# Fitting a minibinder to phosphopantetheine adenylyltransferase

This site on bacterial phosphopantetheine adenylyltransferase posed a mixed chemical problem. A helical surface rich in valine and leucine lay beside tyrosines, charged side chains and an asparagine-rich loop. A binder had to cover the greasy parts without leaving nearby polar groups buried and unpaired.

Target sequence: MSRRIALFAGSFDPYTNGHHAIVRKAAALFDEVVVLIGVNVNKKRAFDAGAMRDAIQAALDADALNARAVIHGGLVADYCAAHGIRWYVRGLRNAADYQYEEVNAPVNRLLNPDLETIYLRGDDCALSSSMVRELMAFGHCVDAYLPVPVRELIPSKTKETSEKA

Starting binder, 83 residues: GFTLSFRVKASHYYRVYDFLQDFLDQHGLNIPDDPPELDPDLEADDLVTLTVEVRHGGYVSIDDEIVRKILEVLKEALDRLLA

Modelled complex:
Amino acid sequence: MSRRIALFAGSFDPYTNGHHAIVRKAAALFDEVVVLIGVNVNKKRAFDAGAMRDAIQAALDADALNARAVIHGGLVADYCAAHGIRWYVRGLRNAADYQYEEVNAPVNRLLNPDLETIYLRGDDCALSSSMVRELMAFGHCVDAYLPVPVRELIPSKTKETSEKA
Amino acid sequence: GFTLSFRVKASHYYRVYDFLQDFLDQHGLNIPDDPPELDPDLEADDLVTLTVEVRHGGYVSIDDEIVRKILEVLKEALDRLLA
Repeated sequence: MSRRIALFAGSFDPYTNGHHAIVRKAAALFDEVVVLIGVNVNKKRAFDAGAMRDAIQAALDADALNARAVIHGGLVADYCAAHGIRWYVRGLRNAADYQYEEVNAPVNRLLNPDLETIYLRGDDCALSSSMVRELMAFGHCVDAYLPVPVRELIPSKTKETSEKA
Repeated sequence: GFTLSFRVKASHYYRVYDFLQDFLDQHGLNIPDDPPELDPDLEADDLVTLTVEVRHGGYVSIDDEIVRKILEVLKEALDRLLA
């Protein structure tokens, strides 16, 4: 039986506990999970993509998951074709998420008909990356929503660490 | 760039815009502008036109014909969802 590699893609700006929970579930079902950070040169990120890749990898390693974080700036379908990835994992929290996933399916079929989408249930109460960024903009502590290695990327913590050195 | 337009209920306008940004961003495409603010006097079921300009956003150049096909399929599927 061939090795089953799954892909979980997102901007991950930042990567959250909700995302990490999905990766854990996928790692239990597949031989390997690729956590793909989609980057866009025309869109400013709140967190540097390279730093986020390293933080995600540290979180994956801390849980001993057979998973790796990568950065990709083009079509997800092309990455999957080039790397022999047939399984595209998406997290769903509710029925509204699924309705929009029915829009995604025809585009994915156009781009790579061999790519199968797998939906895993997410936590209904999980915060999105955009909500985490909003809380940060208002000065709220967001540690509870982030894996430990990702918390270290929060600018206030980076500034505090530098000042103590 | 590429232009897409959708007829959406005012109550769904920003949700659809967020979906488009997220979907396109995951595929190396970008909507560079923020959505125009809706008239606050609109009622939830009032129909508005959502228009976006889509541009390349990734490090890898994507063939414009492939982008057009992606956007045609997206338009057809999203129009059905919004109907």

Every structure and binding effect described here was predicted by computer, and none was measured. Each candidate carried one or more substitutions in the binder and was compared with the baseline, the best design up to that point.

## The helical face and its rim

The first candidate, D22R, reversed the charge of Asp22, which sat in the binder's first helix and grazed target Arg90. It was predicted to diminish binding, and no reliable bound arrangement emerged. In this background, an added positive charge near Arg90 may have been unwelcome.

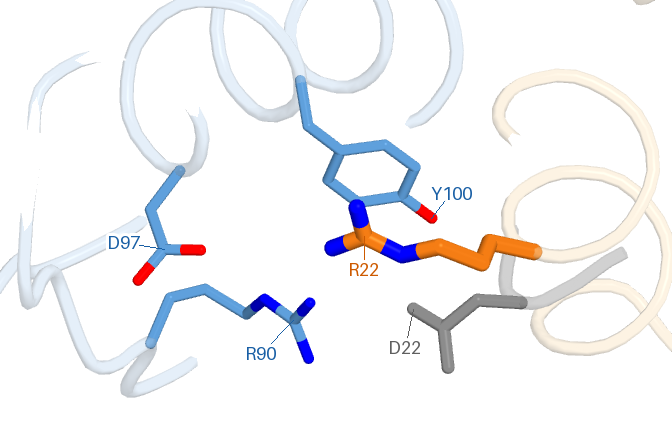
D22R near target Arg90, Asp97 and Tyr100, with the old side chain in gray, the new one in orange and target residues in blue. Only one of the repeated predictions is pictured each time, with dashes for its possible hydrogen bonds; the description keeps to bonds found in a majority of the models.

V16A+Y59L+I70K altered three regions of the binder. Val16 had brushed target Tyr100, Tyr59 in a loop had rested on target Val39 and Val41, and Ile70 in the second helix had covered target Val107 and Leu111. The combination was predicted to destabilize the complex severely, and the binder could not be placed with confidence. Lost nonpolar contact was a plausible cause, though no single substitution could be blamed.

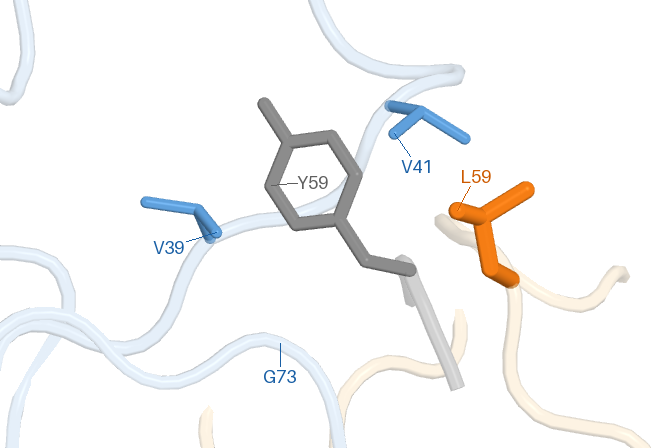
Y59L beside target Val39, Val41 and Gly73, with the variant overlaid on the baseline's pose.

In L29M+N30D+I70S, binder Ile70 changed along with loop residues Leu29 and Asn30, which had hydrogen-bonded to target Asn40, the leucine through its backbone. Predicted binding was greatly diminished, with no dependable docking. A small, polar serine probably covered target Val107 and Leu111 poorly, but the loop changes could also have contributed.

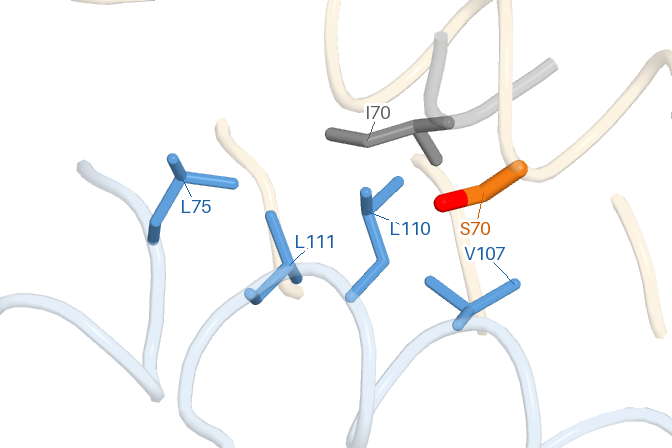
I70S among target Leu75, Val107, Leu110 and Leu111, with the variant superimposed on the baseline's pose.

L74K replaced a leucine of the second helix that only skimmed target Val103 and Val107. On its own, it was predicted to destabilize the complex greatly, leaving the binding mode unresolved. Lysine may have brought charge into a nonpolar seam or disturbed the binder's own core.

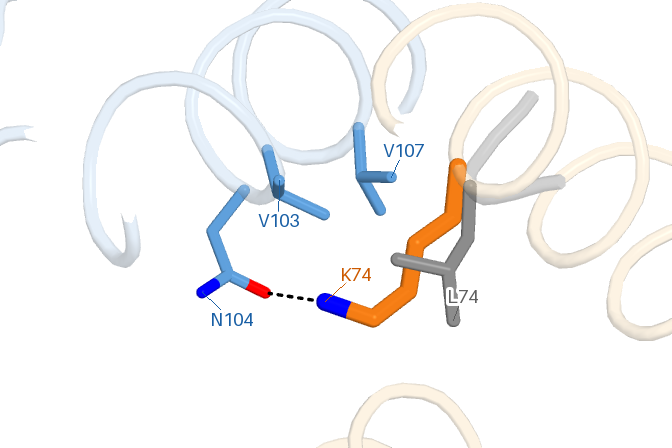
L74K facing target Val103, Asn104 and Val107.

Next came D25R+I70K+L81P. Binder Asp25 had formed a salt bridge with target Lys43, Ile70 had covered the target's Val107 and Leu111, and Leu81 had leaned on its Gln99, Tyr100 and Val103. Predicted binding was about unchanged, and the baseline stayed. The binder docked differently, however: Arg25 had no steady partner, Lys70 lay against target Val103, and Pro81 just reached target Gly73. The tie therefore said little about whether the original arrangement tolerated these residues.

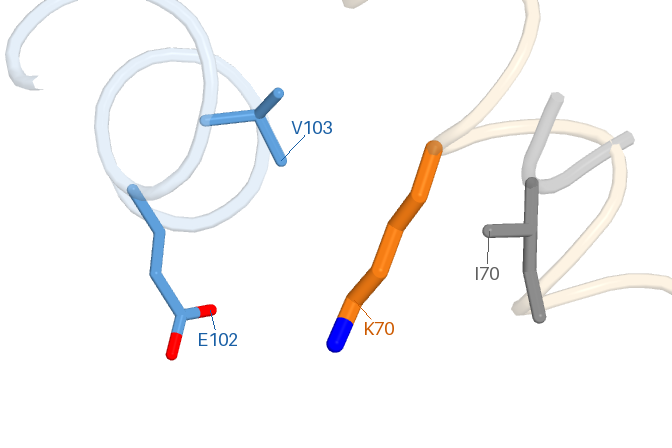
I70K near target Glu102 and Val103, with the old binder overlaid on the new pose.

## The Asn40 loop and the surroundings of Arg90

G57I added a branched side chain to a binder loop glycine that had lightly touched target Asn40, Val41 and Asn42. It was predicted to leave binding much as before and was not kept. Ile57 settled against target Asn40 while binder Asn30 lost its packing there, so one contact may simply have replaced another.

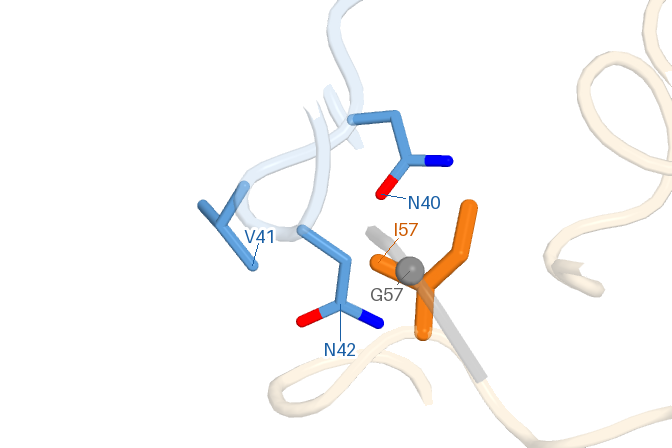
G57I beside target Asn40, Val41 and Asn42.

F19M+Q26E changed the first helix, where Phe19 had pressed on target Tyr100 and Val103, and Gln26 had hydrogen-bonded to target Tyr88 and Arg90. The pair was predicted to stabilize the complex and became the baseline. Glu26 formed a salt bridge with Arg90 and hydrogen bonds with Tyr88 and Tyr100, while Met19 packed against Tyr100 alone. Binder Phe23 also gained contact with Tyr100, and binder His27 bonded to target Asn104, although some packing elsewhere was lost. A carboxylate suits an arginine flanked by hydroxyl donors, making Glu26 an attractive explanation, but its effect was not separated from that of Met19.

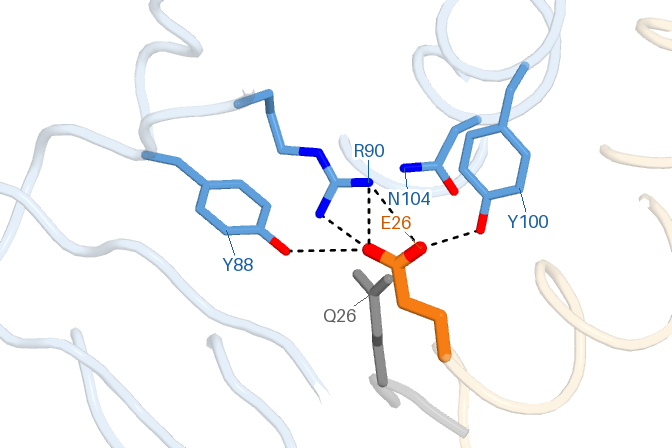
Q26E among target Tyr88, Arg90, Tyr100 and Asn104.

D22R+G57N+L78F was built on this new baseline, in which binder Asp22 grazed target Tyr100, the Gly57 backbone bonded to target Asn42, and Leu78 touched target Val103. The prediction was diminished binding. Arg22 packed on Tyr100 and Phe78 still met Val103, but Asn57 made only glancing contact with Asn42. Hydrogen bonds from binder Asp25 to target Asn40 and from Glu26 to target Tyr88 also disappeared. The added packing perhaps failed to repay these polar losses.

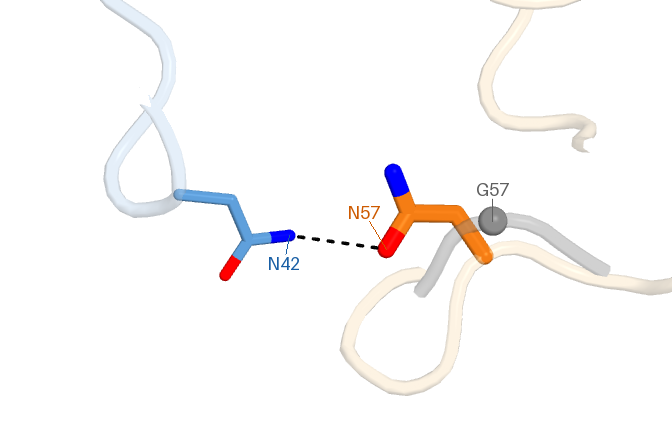
G57N next to target Asn42, with the old binder superimposed on the new pose.

L29Y+K69M involved two peripheral binder residues: Leu29, now only just in reach of target Asn40, and Lys69, which skimmed target Leu110. A large destabilization of the complex was predicted, and no credible pose was found. Such faint contacts did not explain the result, which may have arisen within the binder's own fold.

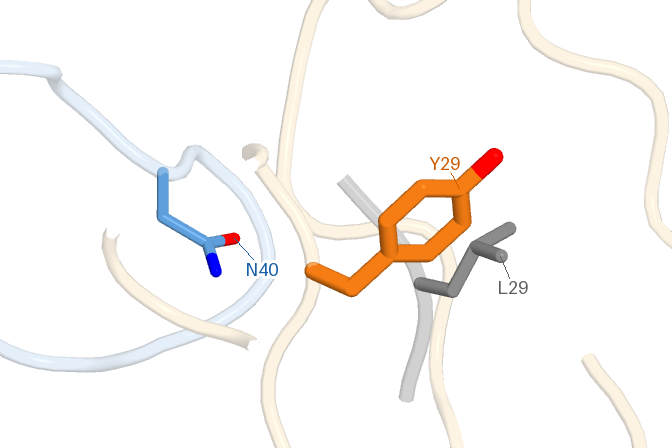
L29Y near target Asn40.

F23Y+H56Q added a hydroxyl to binder Phe23, which lay across target Tyr100, Val103, Asn104 and Val107, and replaced loop residue His56, which brushed target Asn42. This candidate was predicted to diminish binding. Tyr23 no longer packed on Val107, Gln56 remained marginal, and loop contacts reshuffled. The hydroxyl gained no hydrogen bond to the target and may have shifted the ring, although the two substitutions were not tested apart.

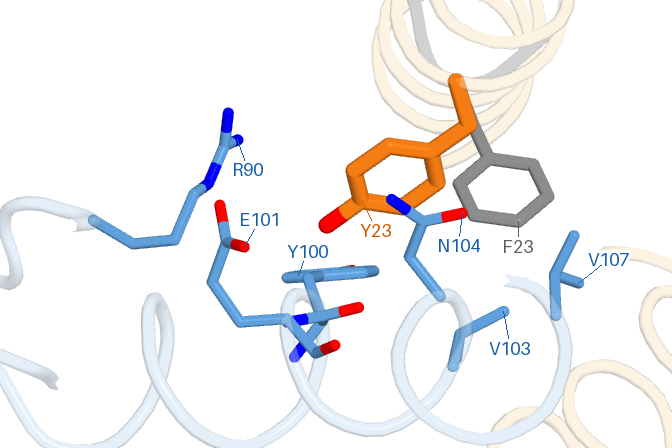
F23Y surrounded by target Arg90, Tyr100, Glu101, Val103, Asn104 and Val107.

## The hydrophobic patch and the binder's scaffold

In the baseline for D22R+H27F+N30D, binder Asp22 barely reached target Tyr100, His27 bonded to target Asn104 and touched Val107 and Leu111, and Asn30 had no consistent partner. Together the substitutions were predicted to boost binding, and all were carried forward. Phe27 gave up the hydrogen bond but spread across target Leu75, Val107, Asn108 and Leu111, a mostly nonpolar patch well suited to a phenyl ring. Asp30 bonded to target Asn40, and both Arg22 and Glu26 packed on Tyr100. The bonds from binder Asp25 to Asn40 and from Glu26 to Tyr88 were lost.

Broader hydrophobic coverage was a likely contributor, but the credit could not be divided. D22R and N30D had each appeared in poorer candidates, a reminder that a substitution can be judged only in its context.

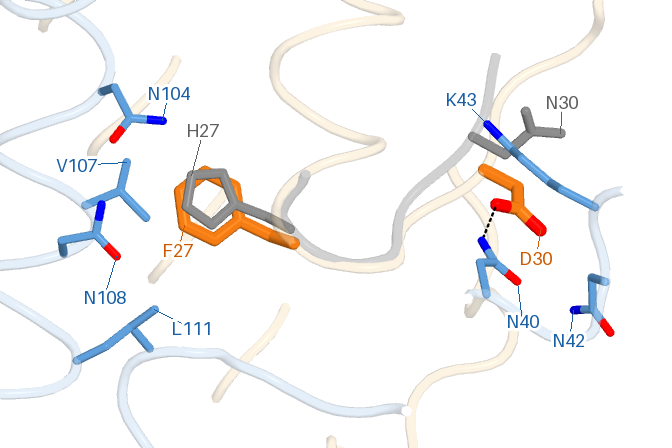
H27F and N30D with target Asn40, Asn42, Lys43, Asn104, Val107, Asn108 and Leu111.

A77G removed a methyl group in the second helix that had rested on target Val103. The complex was predicted to be stabilized, so this candidate became the baseline. Gly77 scarcely touched Val103, but binder Leu74 now packed on target Val107. In the loop, a backbone-to-backbone hydrogen bond between binder Gly58 and target Val41 replaced backbone bonds to target Asn40 and Asn42. Glycine usually costs helix stability, yet here the freed space may have let the binder seat better.

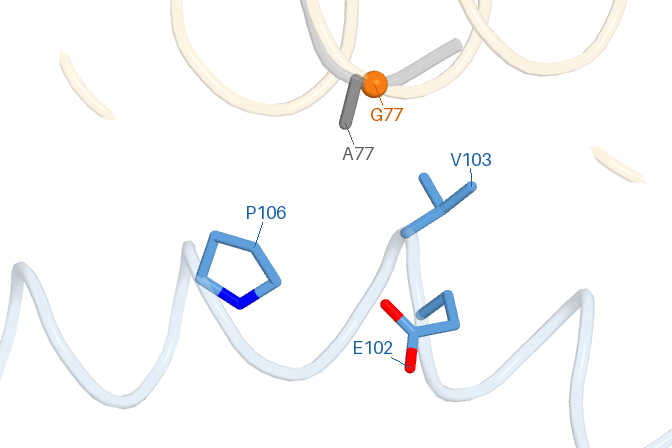
A77G opposite target Glu102, Val103 and Pro106.

E53R reversed a charge on the binder's second strand, where Glu53 had no lasting contact with the target. No appreciable change in binding was predicted, and the substitution was dropped. Arg53 likewise found no partner, as might be expected away from the interface. Binder Arg55 gained contact with target Asn42, while Asp30 lost its hydrogen bonds and Leu78 its packing.

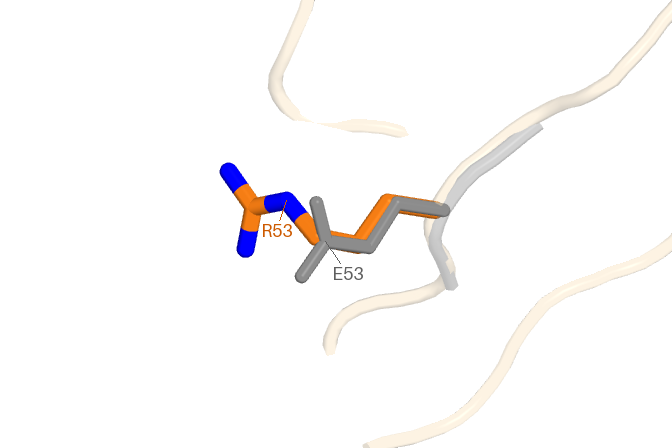
E53R, with no target residue close enough to be drawn.

## The loop contacts and the flanking helices

Y59H shrank the binder loop tyrosine that by now nestled against target Val39, Asn40, Gly73, Gly74 and Leu75. It was predicted to destabilize the complex. His59 packed only on target Val41 and Gly73, and the backbone bonds from binder Gly58 to Val41 and from binder Val60 to Gly73 vanished. The smaller, more polar ring probably filled the site too poorly to hold the neighboring backbone in register.

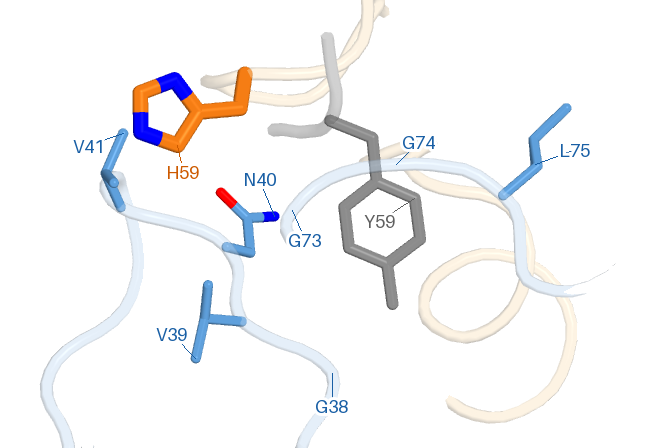
Y59H among target Gly38, Val39, Asn40, Val41, Gly73, Gly74 and Leu75.

M19F+E26P+L81E touched both helices. Binder Met19 had been in light contact with target Tyr100, Glu26 had engaged target Arg90 and Tyr100, and Leu81 had lain on target Gln99 and Val103. Binding was predicted to be sharply diminished, and no trustworthy pose remained. Proline was the natural suspect, since it removed the salt bridge and tends to break helices, though a charge at position 81 could also have hurt.

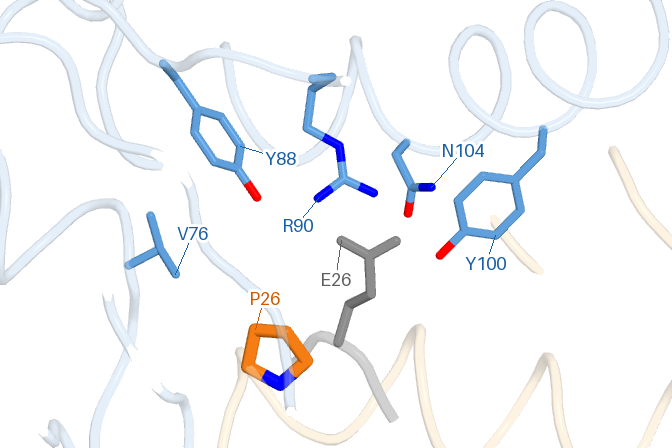
E26P near target Val76, Tyr88, Arg90, Tyr100 and Asn104.

P32T+G58P+L78F replaced binder Pro32, which had no stable target contact, Gly58, whose backbone bonded to target Val41, and Leu78, which met target Val103. The set was predicted to destabilize the complex greatly. Thr32 stayed out of contact and Phe78 still met Val103, but Pro58 merely brushed target Asn42, and binder Tyr59 came away from target Val39, Asn40 and Leu75. Proline lacks an amide hydrogen and cannot adopt many of glycine's conformations, so it may have distorted the loop.

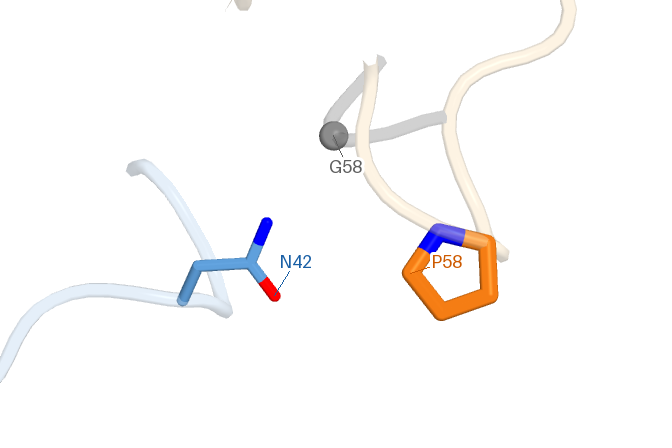
G58P beside target Asn42, with the old binder overlaid on the new pose.

Q21Y put an aromatic ring on the first helix, where Gln21 had made no regular contact with the target. Predicted binding stayed about level, and the baseline was retained. Tyr21 hydrogen-bonded to target Lys43, but a bond at the rim probably gained little over bonding to water.

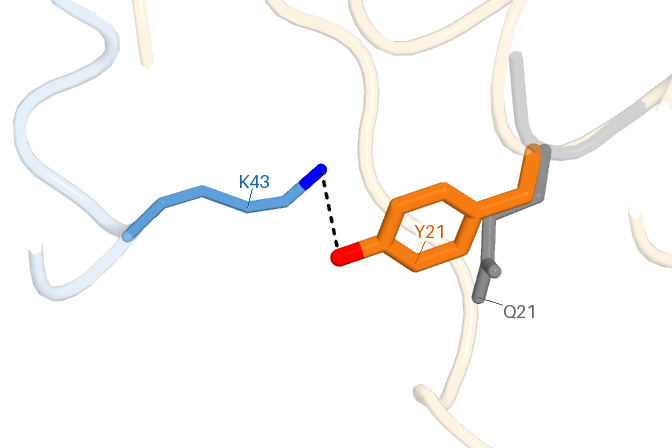
Q21Y with target Lys43.

F23H+Y59F exchanged two binder rings. Phe23 had covered target Tyr100, Val103 and Asn104, while Tyr59 had occupied its site between target Val39 and Leu75. The pair was predicted to have little net effect on binding and was not adopted. His23 kept the packing on Tyr100 and Val103 and hydrogen-bonded to Asn104. Phe59 preserved all of the tyrosine's packing, although the neighboring Gly58 lost its backbone bond. The ring at 59 thus seemed to matter more than its hydroxyl, though opposing effects could have cancelled.

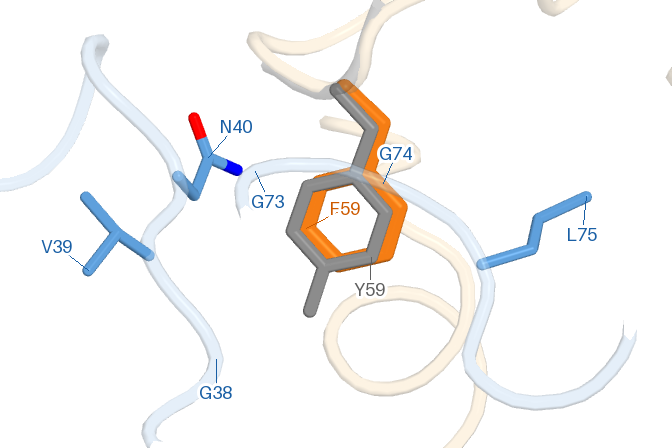
Y59F among target Gly38, Val39, Asn40, Gly73, Gly74 and Leu75.

## What the target wants

The best design overall was the baseline established by A77G, carrying F19M+D22R+Q26E+H27F+N30D+A77G. It was predicted to bind far better than the starting design, with a confidently modelled interface.

Its sequence: GFTLSFRVKASHYYRVYDMLQRFLDEFGLDIPDDPPELDPDLEADDLVTLTVEVRHGGYVSIDDEIVRKILEVLKEGLDRLLA

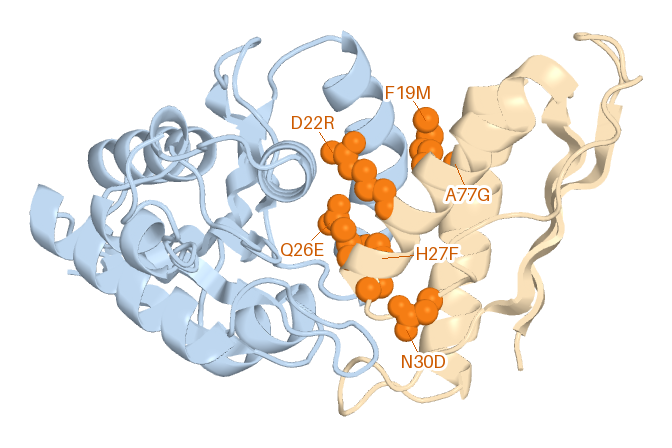
The whole final complex, with the target in pale blue, the binder in pale orange and side chains that differ from the start as orange spheres.

The predictions favored broad nonpolar coverage of the target's Val103, Val107 and Leu111. Binder Phe23 and Phe27 supplied it from one helix, and Ile70, Val73, Leu74, Leu78 and Leu81 from the other, with glycine preferred over alanine at 77. A large aromatic ring at binder position 59 covered target Val39 and Leu75, flanked by backbone bonds from Gly58 and Val60.

Around this core, the favored design offered acidic side chains: Glu26 for target Arg90 and Tyr100, Asp25 for target Lys43, and Asp30 for target Asn40 and Asn42. Binder Arg22 packed on Tyr100 but sat near the like charge of target Arg93, and it was never shown to help alone.

The predictions argued most directly against lysine at binder position 74 and histidine at 59. With less certainty, since other substitutions came along, they also discouraged proline at 26 or 58 and tyrosine at 23 or 29. Extra rim contacts from positions 21 and 57 brought no predicted gain.